Engineer: The binder covers a surface of helices and loops, with several aromatic side chains, on a zinc finger protein from Streptomycetaceae.

The target sequence, possibly a single domain, is: MLHKMHAEYGDQGRSGPVARWHMVQDEKHVGLCGRDLPEDAATLDSTEWGRTEEPCCRQCGVVWFQSVPFLADEHDRSSYLNK

The starting nanobody is: EVQLVESGGRLVRTGGSLRLSCAASGFTFRVLYYGWFRQAPGKEREVVAAIEASDGETWHADFVKGRFTISRDNAKNTVYLQMNSLKPEDTAVYYCAALVVVRRGSPKVYWGQGTQVTVSS

Predicted starting complex, target first:
């Protein structure tokens, strides 16, 4: 599944600055938090999360954190640590 | 390589306090969030609290709000969970976790081994 950042705008809409970034799954137009976002909202690659001057939606971050519960590809490394 | 090492779990009485620690090391990708999850017997694992690594912003689940506080000491790269006003329903294994995004935007979560917290009546 692919995730991208989508913009929420303030009162001035797209004419104004990005108010907040949301994490969005695939080609949807709704943040992981449940907020509807404009179909033409600006986007950024998910690697920019936490690096933008504008805030990132905290609820999106928490939902994202909960939605990636498995580290199968890292399993072997964790089995040697802390023994 | 990547290590998340929890400590501090023990038996405490209802109303007591406890501080959990998680020492983090060995990450090669930028960590976005550190967090605490818990899993009680017969229940699914649930997020308790999270802290954004870049700016220290915190989030706490409603069922712990006002009682638990996540924090991070950047110099020691250690994440804490201060647990106050403990209740029997807080009994669980508590896991430290870290969310990273690897080069192609794929999220990954690393987990510690867990530390047992038991709250007696």
């Amino acid at each position: 599944m692919l995730h991208k950042m989508h913009a929420e705008y303030g009162d001035q809409g797209r004419s104004g600055p990005v108010a907040r970034w949301h994490m969005v799954q695939d080609e949807k137009h709704v943040g992981l938090c449940g907020r509807d976002l404009p179909e033409d909202a600006a986007t950024l690659d998910s690697t920019e999360w936490g690096r933008t001057e504008e805030p990132c939606c905290r609820q999106c971050g928490v939902v994202w954190f909960q939605s990636v519960p498995f580290l199968a590809d890292e399993h072997d490394r964790s089995s040697y640590l802390n023994k | 390589e990547v290590q998340l090492v929890e400590s501090g779990g023990r038996l405490v009485r209802t109303g007591g306090s406890l501080r959990l620690s998680c020492a983090a090391s060995g990450f090669t990708f930028r960590v976005l969030y550190y967090g605490w999850f818990r899993q009680a017997p017969g229940k699914e694992r649930e997020v308790v609290a999270a802290i954004e690594a870049s700016d220290g912003e915190t989030w706490h689940a409603d069922f712990v709000k006002g009682r638990f506080t996540i924090s991070r000491d950047n110099a020691k790269n250690t994440v804490y969970l201060q647990m106050n006003s403990l209740k029997p329903e807080d009994t669980a294994v508590y896991y430290c976790a870290a969310l990273v995004v690897v080069r192609r935007g794929s999220p990954k979560v690393y987990w510690g081994q867990g530390t047992q917290v038991t709250v007696s009546s």

Analyst: Every structure and binding outcome here is computed rather than measured. Numbering is sequential along each chain, with no antibody scheme, and residues are the binder's unless marked as the target's.

Engineer: Does p.Arg30Gly + p.Val109Ala make this a better or a worse binder?

Analyst: Neither; predicted binding stays comparable. In CDR1, Gly30 gives up hydrogen bonds to the backbone of target Thr47 and Trp49, but also removes a positive charge beside target Arg51, which may compensate. In CDR3, the smaller Ala109 keeps target Val68 and loses target Phe65.

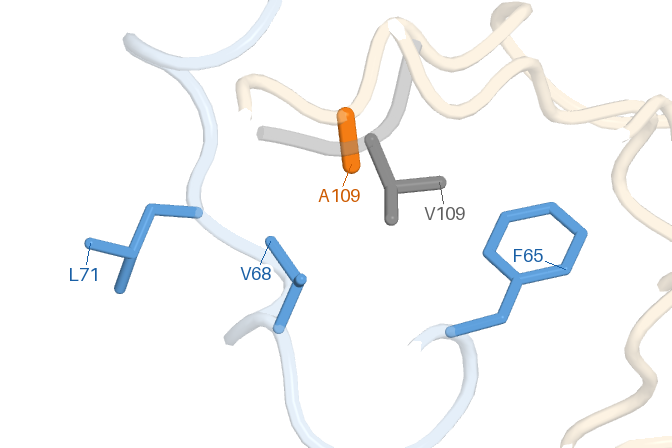
The p.Val109Ala site, with the old side chain gray, the new one orange, and target Phe65, Val68 and Leu71 blue. Dashes in these pictures mark polar contacts in a single prediction; the description keeps to bonds found in a majority of the models.

Engineer: True or false: p.Gly105Ser changes binding very little.

Analyst: True, as modelled. The backbone of CDR3 Gly105 hydrogen-bonds to target Ser46, whereas serine only grazes it, so that bond seems dispensable.

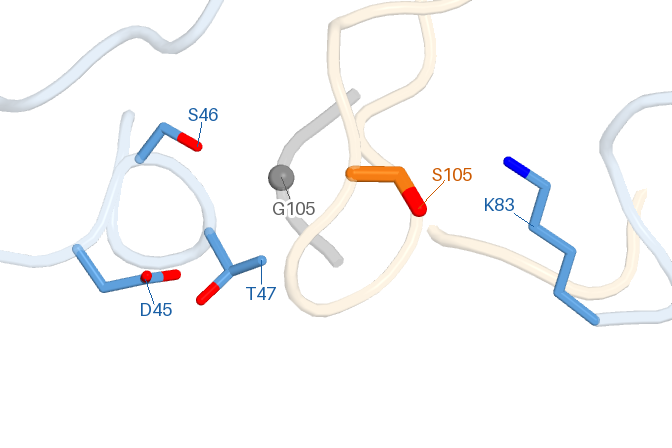
The p.Gly105Ser site beside target Asp45, Ser46 and Thr47.

Engineer: Is p.Arg30Tyr + p.Val109Phe an improvement over the start?

Analyst: No, it's predicted to be on par. The larger Phe109 adds packing against target Pro69 and His75, and Lys108 pairs with target Asp76. However, Tyr30 lacks arginine's hydrogen bonds, and Glu57 loses its salt bridge to target Arg58. Gains and losses may cancel.

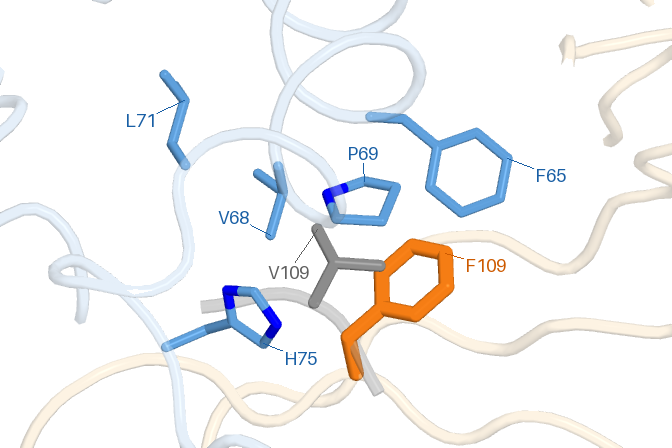
The p.Val109Phe site among target Phe65, Val68, Pro69 and His75.

Engineer: True or false: p.Ala97Arg + p.Tyr110Ser binds less tightly than the start.

Analyst: False; computed binding is roughly equal. In CDR3, Arg97 still rests on target Phe65, adds a hydrogen bond to its backbone and reaches target Pro69. Meanwhile, Ser110 loses tyrosine's contact with target Glu74, and Val109 leaves target Phe65.

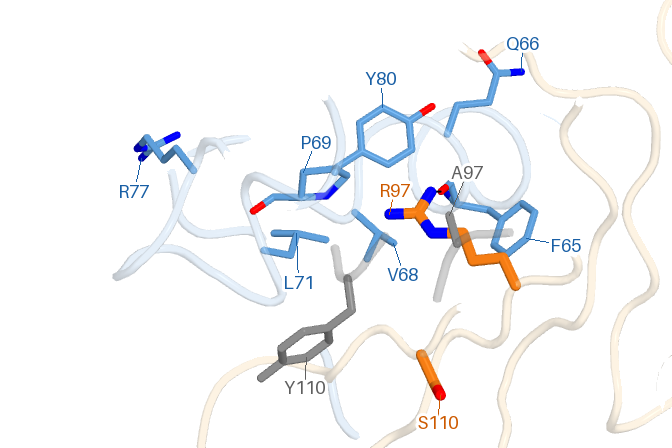
The p.Ala97Arg + p.Tyr110Ser sites with target Phe65, Gln66, Val68 and Pro69.

Engineer: Is the binder better or worse with p.Ala50Trp?

Analyst: Worse, by prediction. Ala50 in CDR2 sits against target Phe65. Tryptophan may be too bulky there, but the variant cannot be placed reliably on the target, so its contacts are unknown.

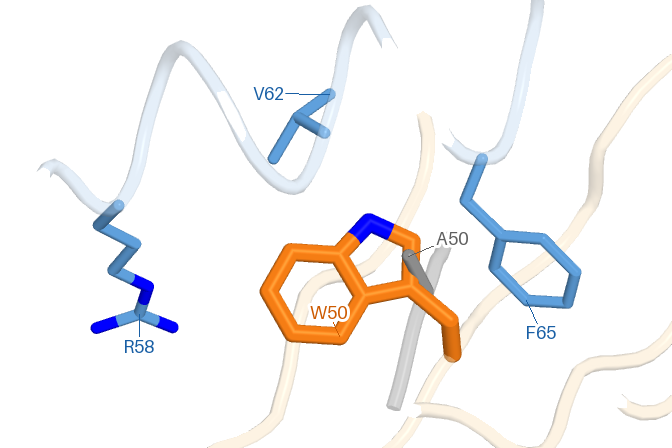
The p.Ala50Trp site near target Arg58, Val62 and Phe65.

Engineer: True or false: p.Tyr33His + p.Lys108Gln makes little difference.

Analyst: False; predicted binding deteriorates. Tyr33 in CDR1 hydrogen-bonds to target Trp49 and lies against target Gly61 and Phe65, while Lys108 in CDR3 only skims the surface. The variant has no dependable bound arrangement. Losing tyrosine is the likelier cause, though neither replacement appears alone.

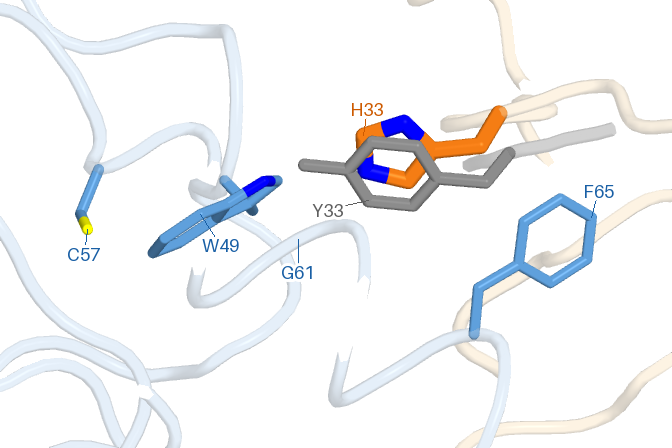
The p.Tyr33His site with target Trp49, Gly61 and Phe65.

Engineer: Does p.Ala97Leu + p.Gly105Tyr improve on the start?

Analyst: No, it's modelled as level. Leu97 keeps the contact with target Phe65, while Tyr105 loses the bond to target Ser46. The binder shifts and trades packing: Leu99 gains target Val68, for example, but framework Phe37 leaves target Phe65 and Gln66.

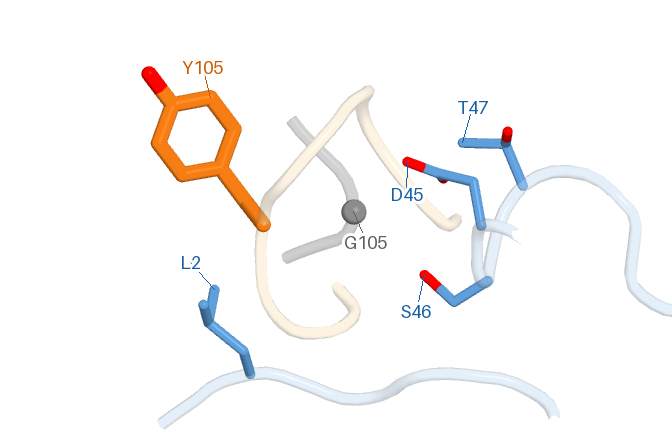
The p.Gly105Tyr site near target Leu2 and Ser46.

Engineer: True or false: p.Glu57Asp + p.Pro107Val binds less tightly.

Analyst: False; it's predicted to bind more tightly and becomes the current lead. In CDR2, Asp57 keeps the salt bridge to target Arg58 with a shorter side chain. In CDR3, Val107 retains proline's contact with target Trp64 but loses target Val68. These contacts don't explain the gain, and either replacement could be responsible.

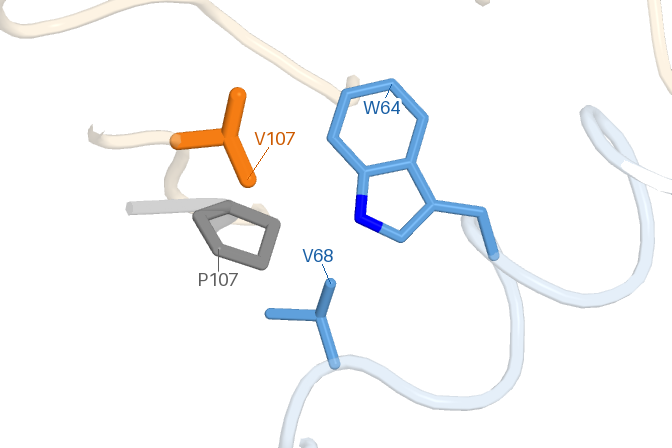
The p.Pro107Val site beside target Trp64 and Val68.

Engineer: Does adding p.Lys108Leu make that lead better or worse?

Analyst: Neither, in the predictions. Lys108 has no stable contact in this lead, and leucine only brushes target Glu74, suggesting a peripheral position.

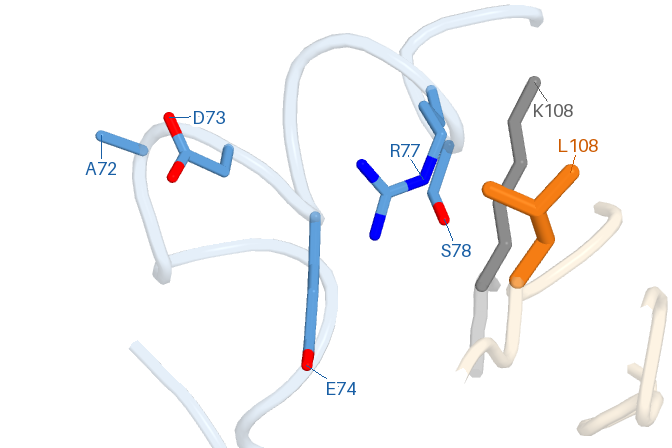
The p.Lys108Leu site near target Asp73, Glu74 and Arg77.

Engineer: True or false: p.Tyr33Leu + p.Arg103Leu leaves binding much the same.

Analyst: False; modelled binding weakens. Leu33 still meets target Gly61 and Phe65, but its side chain cannot hydrogen-bond to target Trp49. In CDR3, Leu103 loses only a faint contact with target Thr47, so I suspect the missing tyrosine.

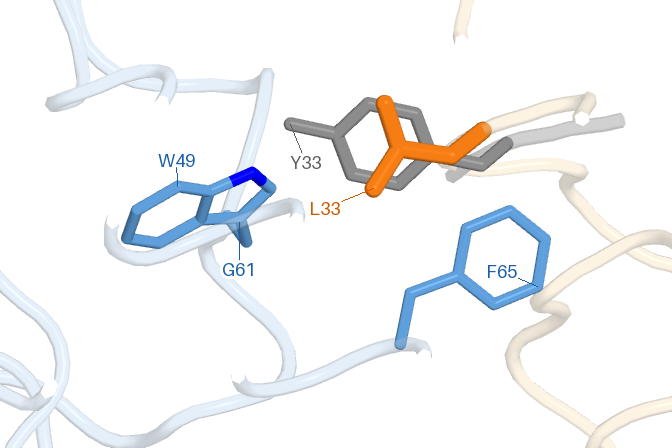
The p.Tyr33Leu site with target Trp49, Gly61 and Phe65.

Engineer: Is p.Arg104Pro + p.Gly105Ser an improvement over the current lead?

Analyst: No, it's computed to be on par. In the lead, CDR3 Arg104 lies against target Asp45, which the Gly105 backbone also hydrogen-bonds. Both interactions fade, but a backbone bond between Pro104 and target Thr47, plus Val107 reaching target Val68, may compensate.

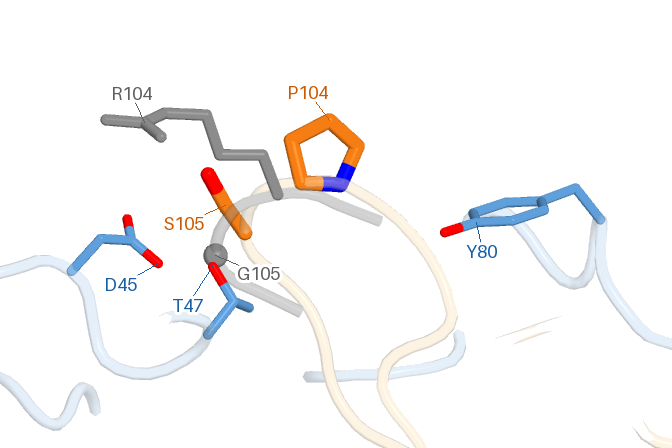
The p.Arg104Pro + p.Gly105Ser sites near target Asp45 and Thr47, with the old binder overlaid on the new pose.

Engineer: True or false: p.Gly35Phe + p.Val107Tyr binds less tightly than the lead.

Analyst: True, far less tightly by prediction. Phe35 in CDR1 presses on target Phe65, which glycine hardly reaches. Tyr107 keeps target Trp64 and adds bonds to the backbone of target Ser46 and Thr47. Yet Tyr33 loses target Gly61, Trp59 loses target Arg58, and Ala97 loses target Phe65. The added bulk plausibly pushes the binder out of its fit.

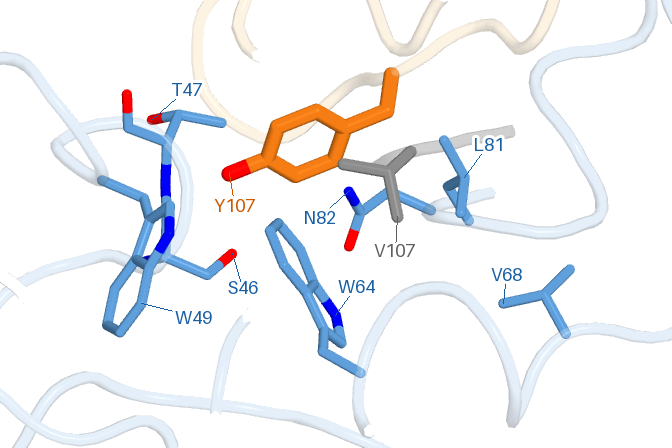
The p.Val107Tyr site among target Ser46, Thr47 and Trp64.

Engineer: Does p.Trp59Leu + p.Arg104Asn give a better or a worse binder?

Analyst: A worse one, as modelled. The broad ring of CDR2 Trp59 covers target Arg58 and Val62, whereas leucine reaches only the valine. Asn104 also retains little contact with target Asp45, so either change could contribute.

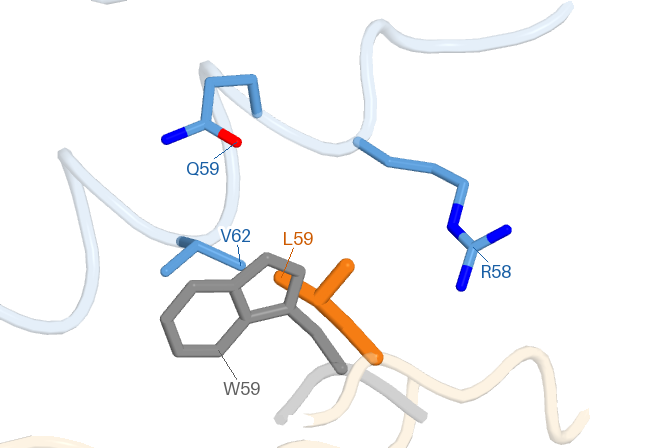
The p.Trp59Leu site with target Arg58, Gln59 and Val62.

Engineer: True or false: p.Val101Gln hardly alters binding.

Analyst: True, by prediction. Like valine, this CDR3 glutamine rests on target Thr47, and it adds a hydrogen bond to the backbone of target Ser46. That may only repay the cost of taking its amide out of water.

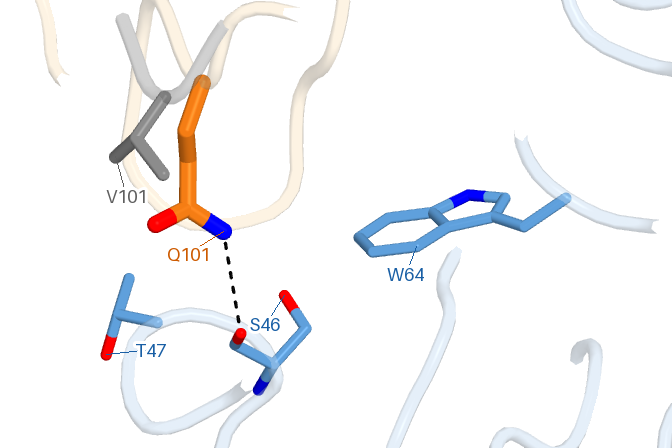
The p.Val101Gln site beside target Ser46, Thr47 and Trp64.

Engineer: Is p.Arg104Pro alone an improvement?

Analyst: No, expected binding is on par. Proline loses target Asp45 and just grazes target Thr47. Arginine therefore seems dispensable, which points toward Trp59 as the costlier loss in p.Trp59Leu + p.Arg104Asn.

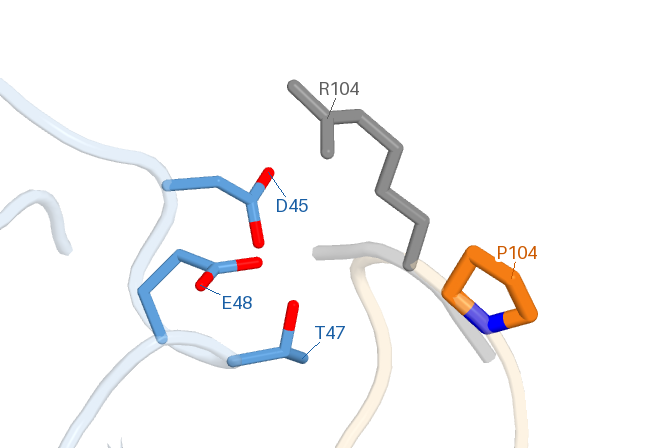
The p.Arg104Pro site near target Asp45, Thr47 and Glu48.

Engineer: True or false: p.Asp57Asn binds less tightly than the lead.

Analyst: False; predicted binding is roughly equal. Neutral asparagine gives up the salt bridge and scarcely meets target Arg58, so the charge appears unnecessary.

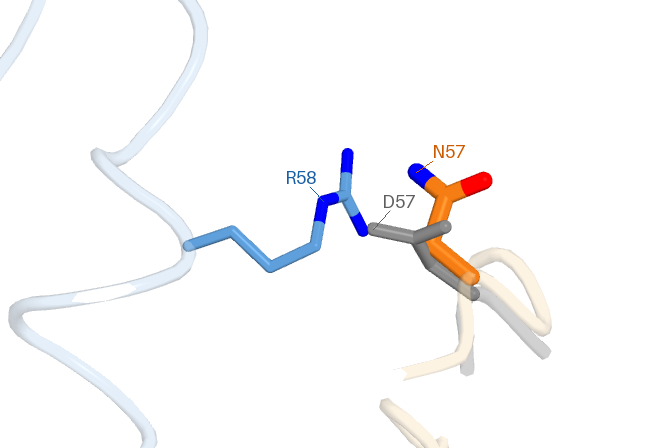
The p.Asp57Asn site beside target Arg58.

Engineer: Would you call p.Leu32Ile better or worse?

Analyst: Better, by prediction, and it joins the current lead. Both CDR1 side chains lie against target Trp64, but the binder shifts and Ser54 gains a hydrogen bond to the backbone of target Gly50. Isoleucine branches nearer the backbone, which may seat the binder more favorably.

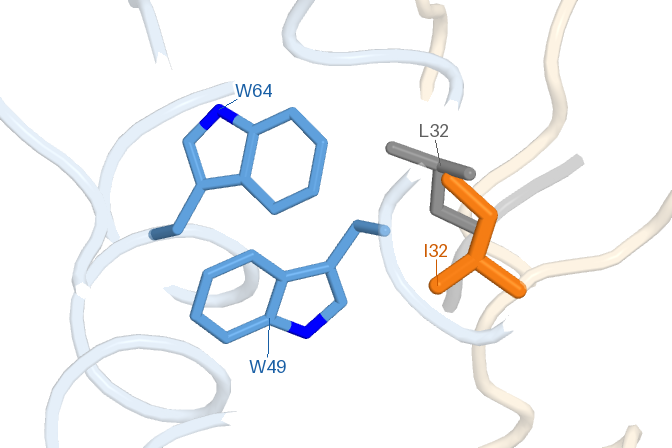
The p.Leu32Ile site with target Trp49 and Trp64.

Engineer: True or false: on this new lead, p.Tyr33Leu + p.Arg103Leu changes little.

Analyst: False; computed binding deteriorates again. Leu33 loses both the hydrogen bond and packing with target Trp49, Leu103 leaves target Thr47, and Ser54 loses its new bond. Hydrogen bonds from Glu52 to target Trp49 and from Trp59 to target Gln59 appear, but seemingly cannot compensate.

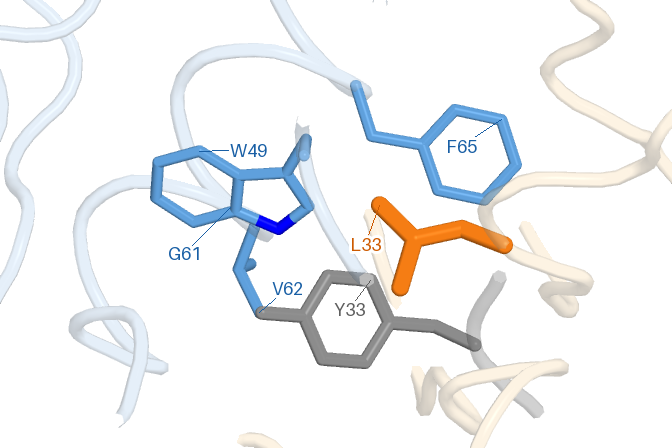
The p.Tyr33Leu site among target Trp49, Gly61, Val62 and Phe65.

Engineer: Is p.Glu52Leu + p.Ser106Ala an improvement over the current lead?

Analyst: Yes, a predicted improvement, and both replacements are kept. In CDR2, Leu52 settles against target Gly50, which glutamate only skims. Ser54 also packs there now, and the Thr58 backbone hydrogen-bonds to target Arg58. In CDR3, Ala106 grazes target Thr47 just as serine does. A nonpolar side chain may cover that glycine more easily than a charged one, though leucine's effect isn't isolated.

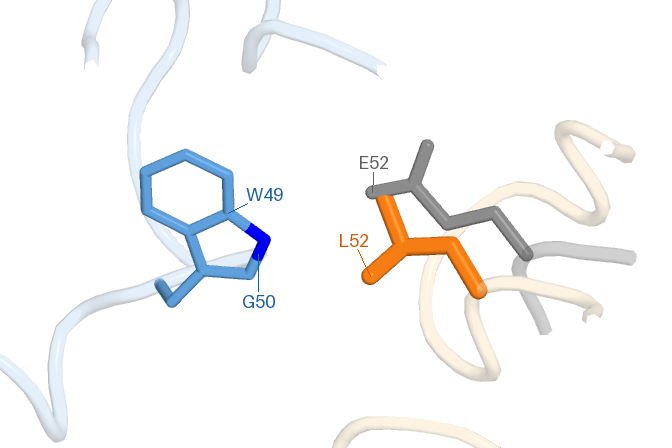
The p.Glu52Leu site beside target Trp49 and Gly50.

Engineer: Which design ranks highest overall?

Analyst: The one carrying p.Leu32Ile + p.Glu52Leu + p.Glu57Asp + p.Ser106Ala + p.Pro107Val. It is predicted to bind far better than the start, with a confidently modelled interface.

Its sequence is: EVQLVESGGRLVRTGGSLRLSCAASGFTFRVIYYGWFRQAPGKEREVVAAILASDGDTWHADFVKGRFTISRDNAKNTVYLQMNSLKPEDTAVYYCAALVVVRRGAVKVYWGQGTQVTVSS

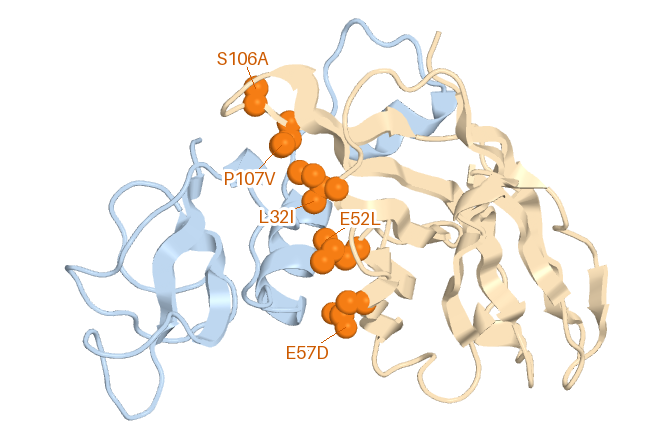
The final complex, with the target pale blue, the binder pale orange and side chains that differ from the start as orange spheres.

Engineer: So what does this target want from a binder?

Analyst: The predictions favor closely fitted nonpolar side chains over target Trp49, Trp64, Phe65 and Val68, supplied by Ile32, Phe37, Ala50, Ala97, Leu99, Val107 and Val109. Isoleucine at binder position 32 is the one gain shown in isolation. Paired replacements suggest keeping Tyr33, which both packs and hydrogen-bonds to target Trp49, and Trp59, which spans target Arg58 and Val62. They also favor Asp57 with Val107, and Leu52 with Ala106.

Binder positions 101, 104, 105 and 108 tolerate the single replacements tried, and position 57 need not be charged. Avoid tryptophan at 50, large aromatics at 35 and 107 together, and probably smaller side chains at 33 or 59. An extra contact seems worth little if it displaces the existing fit.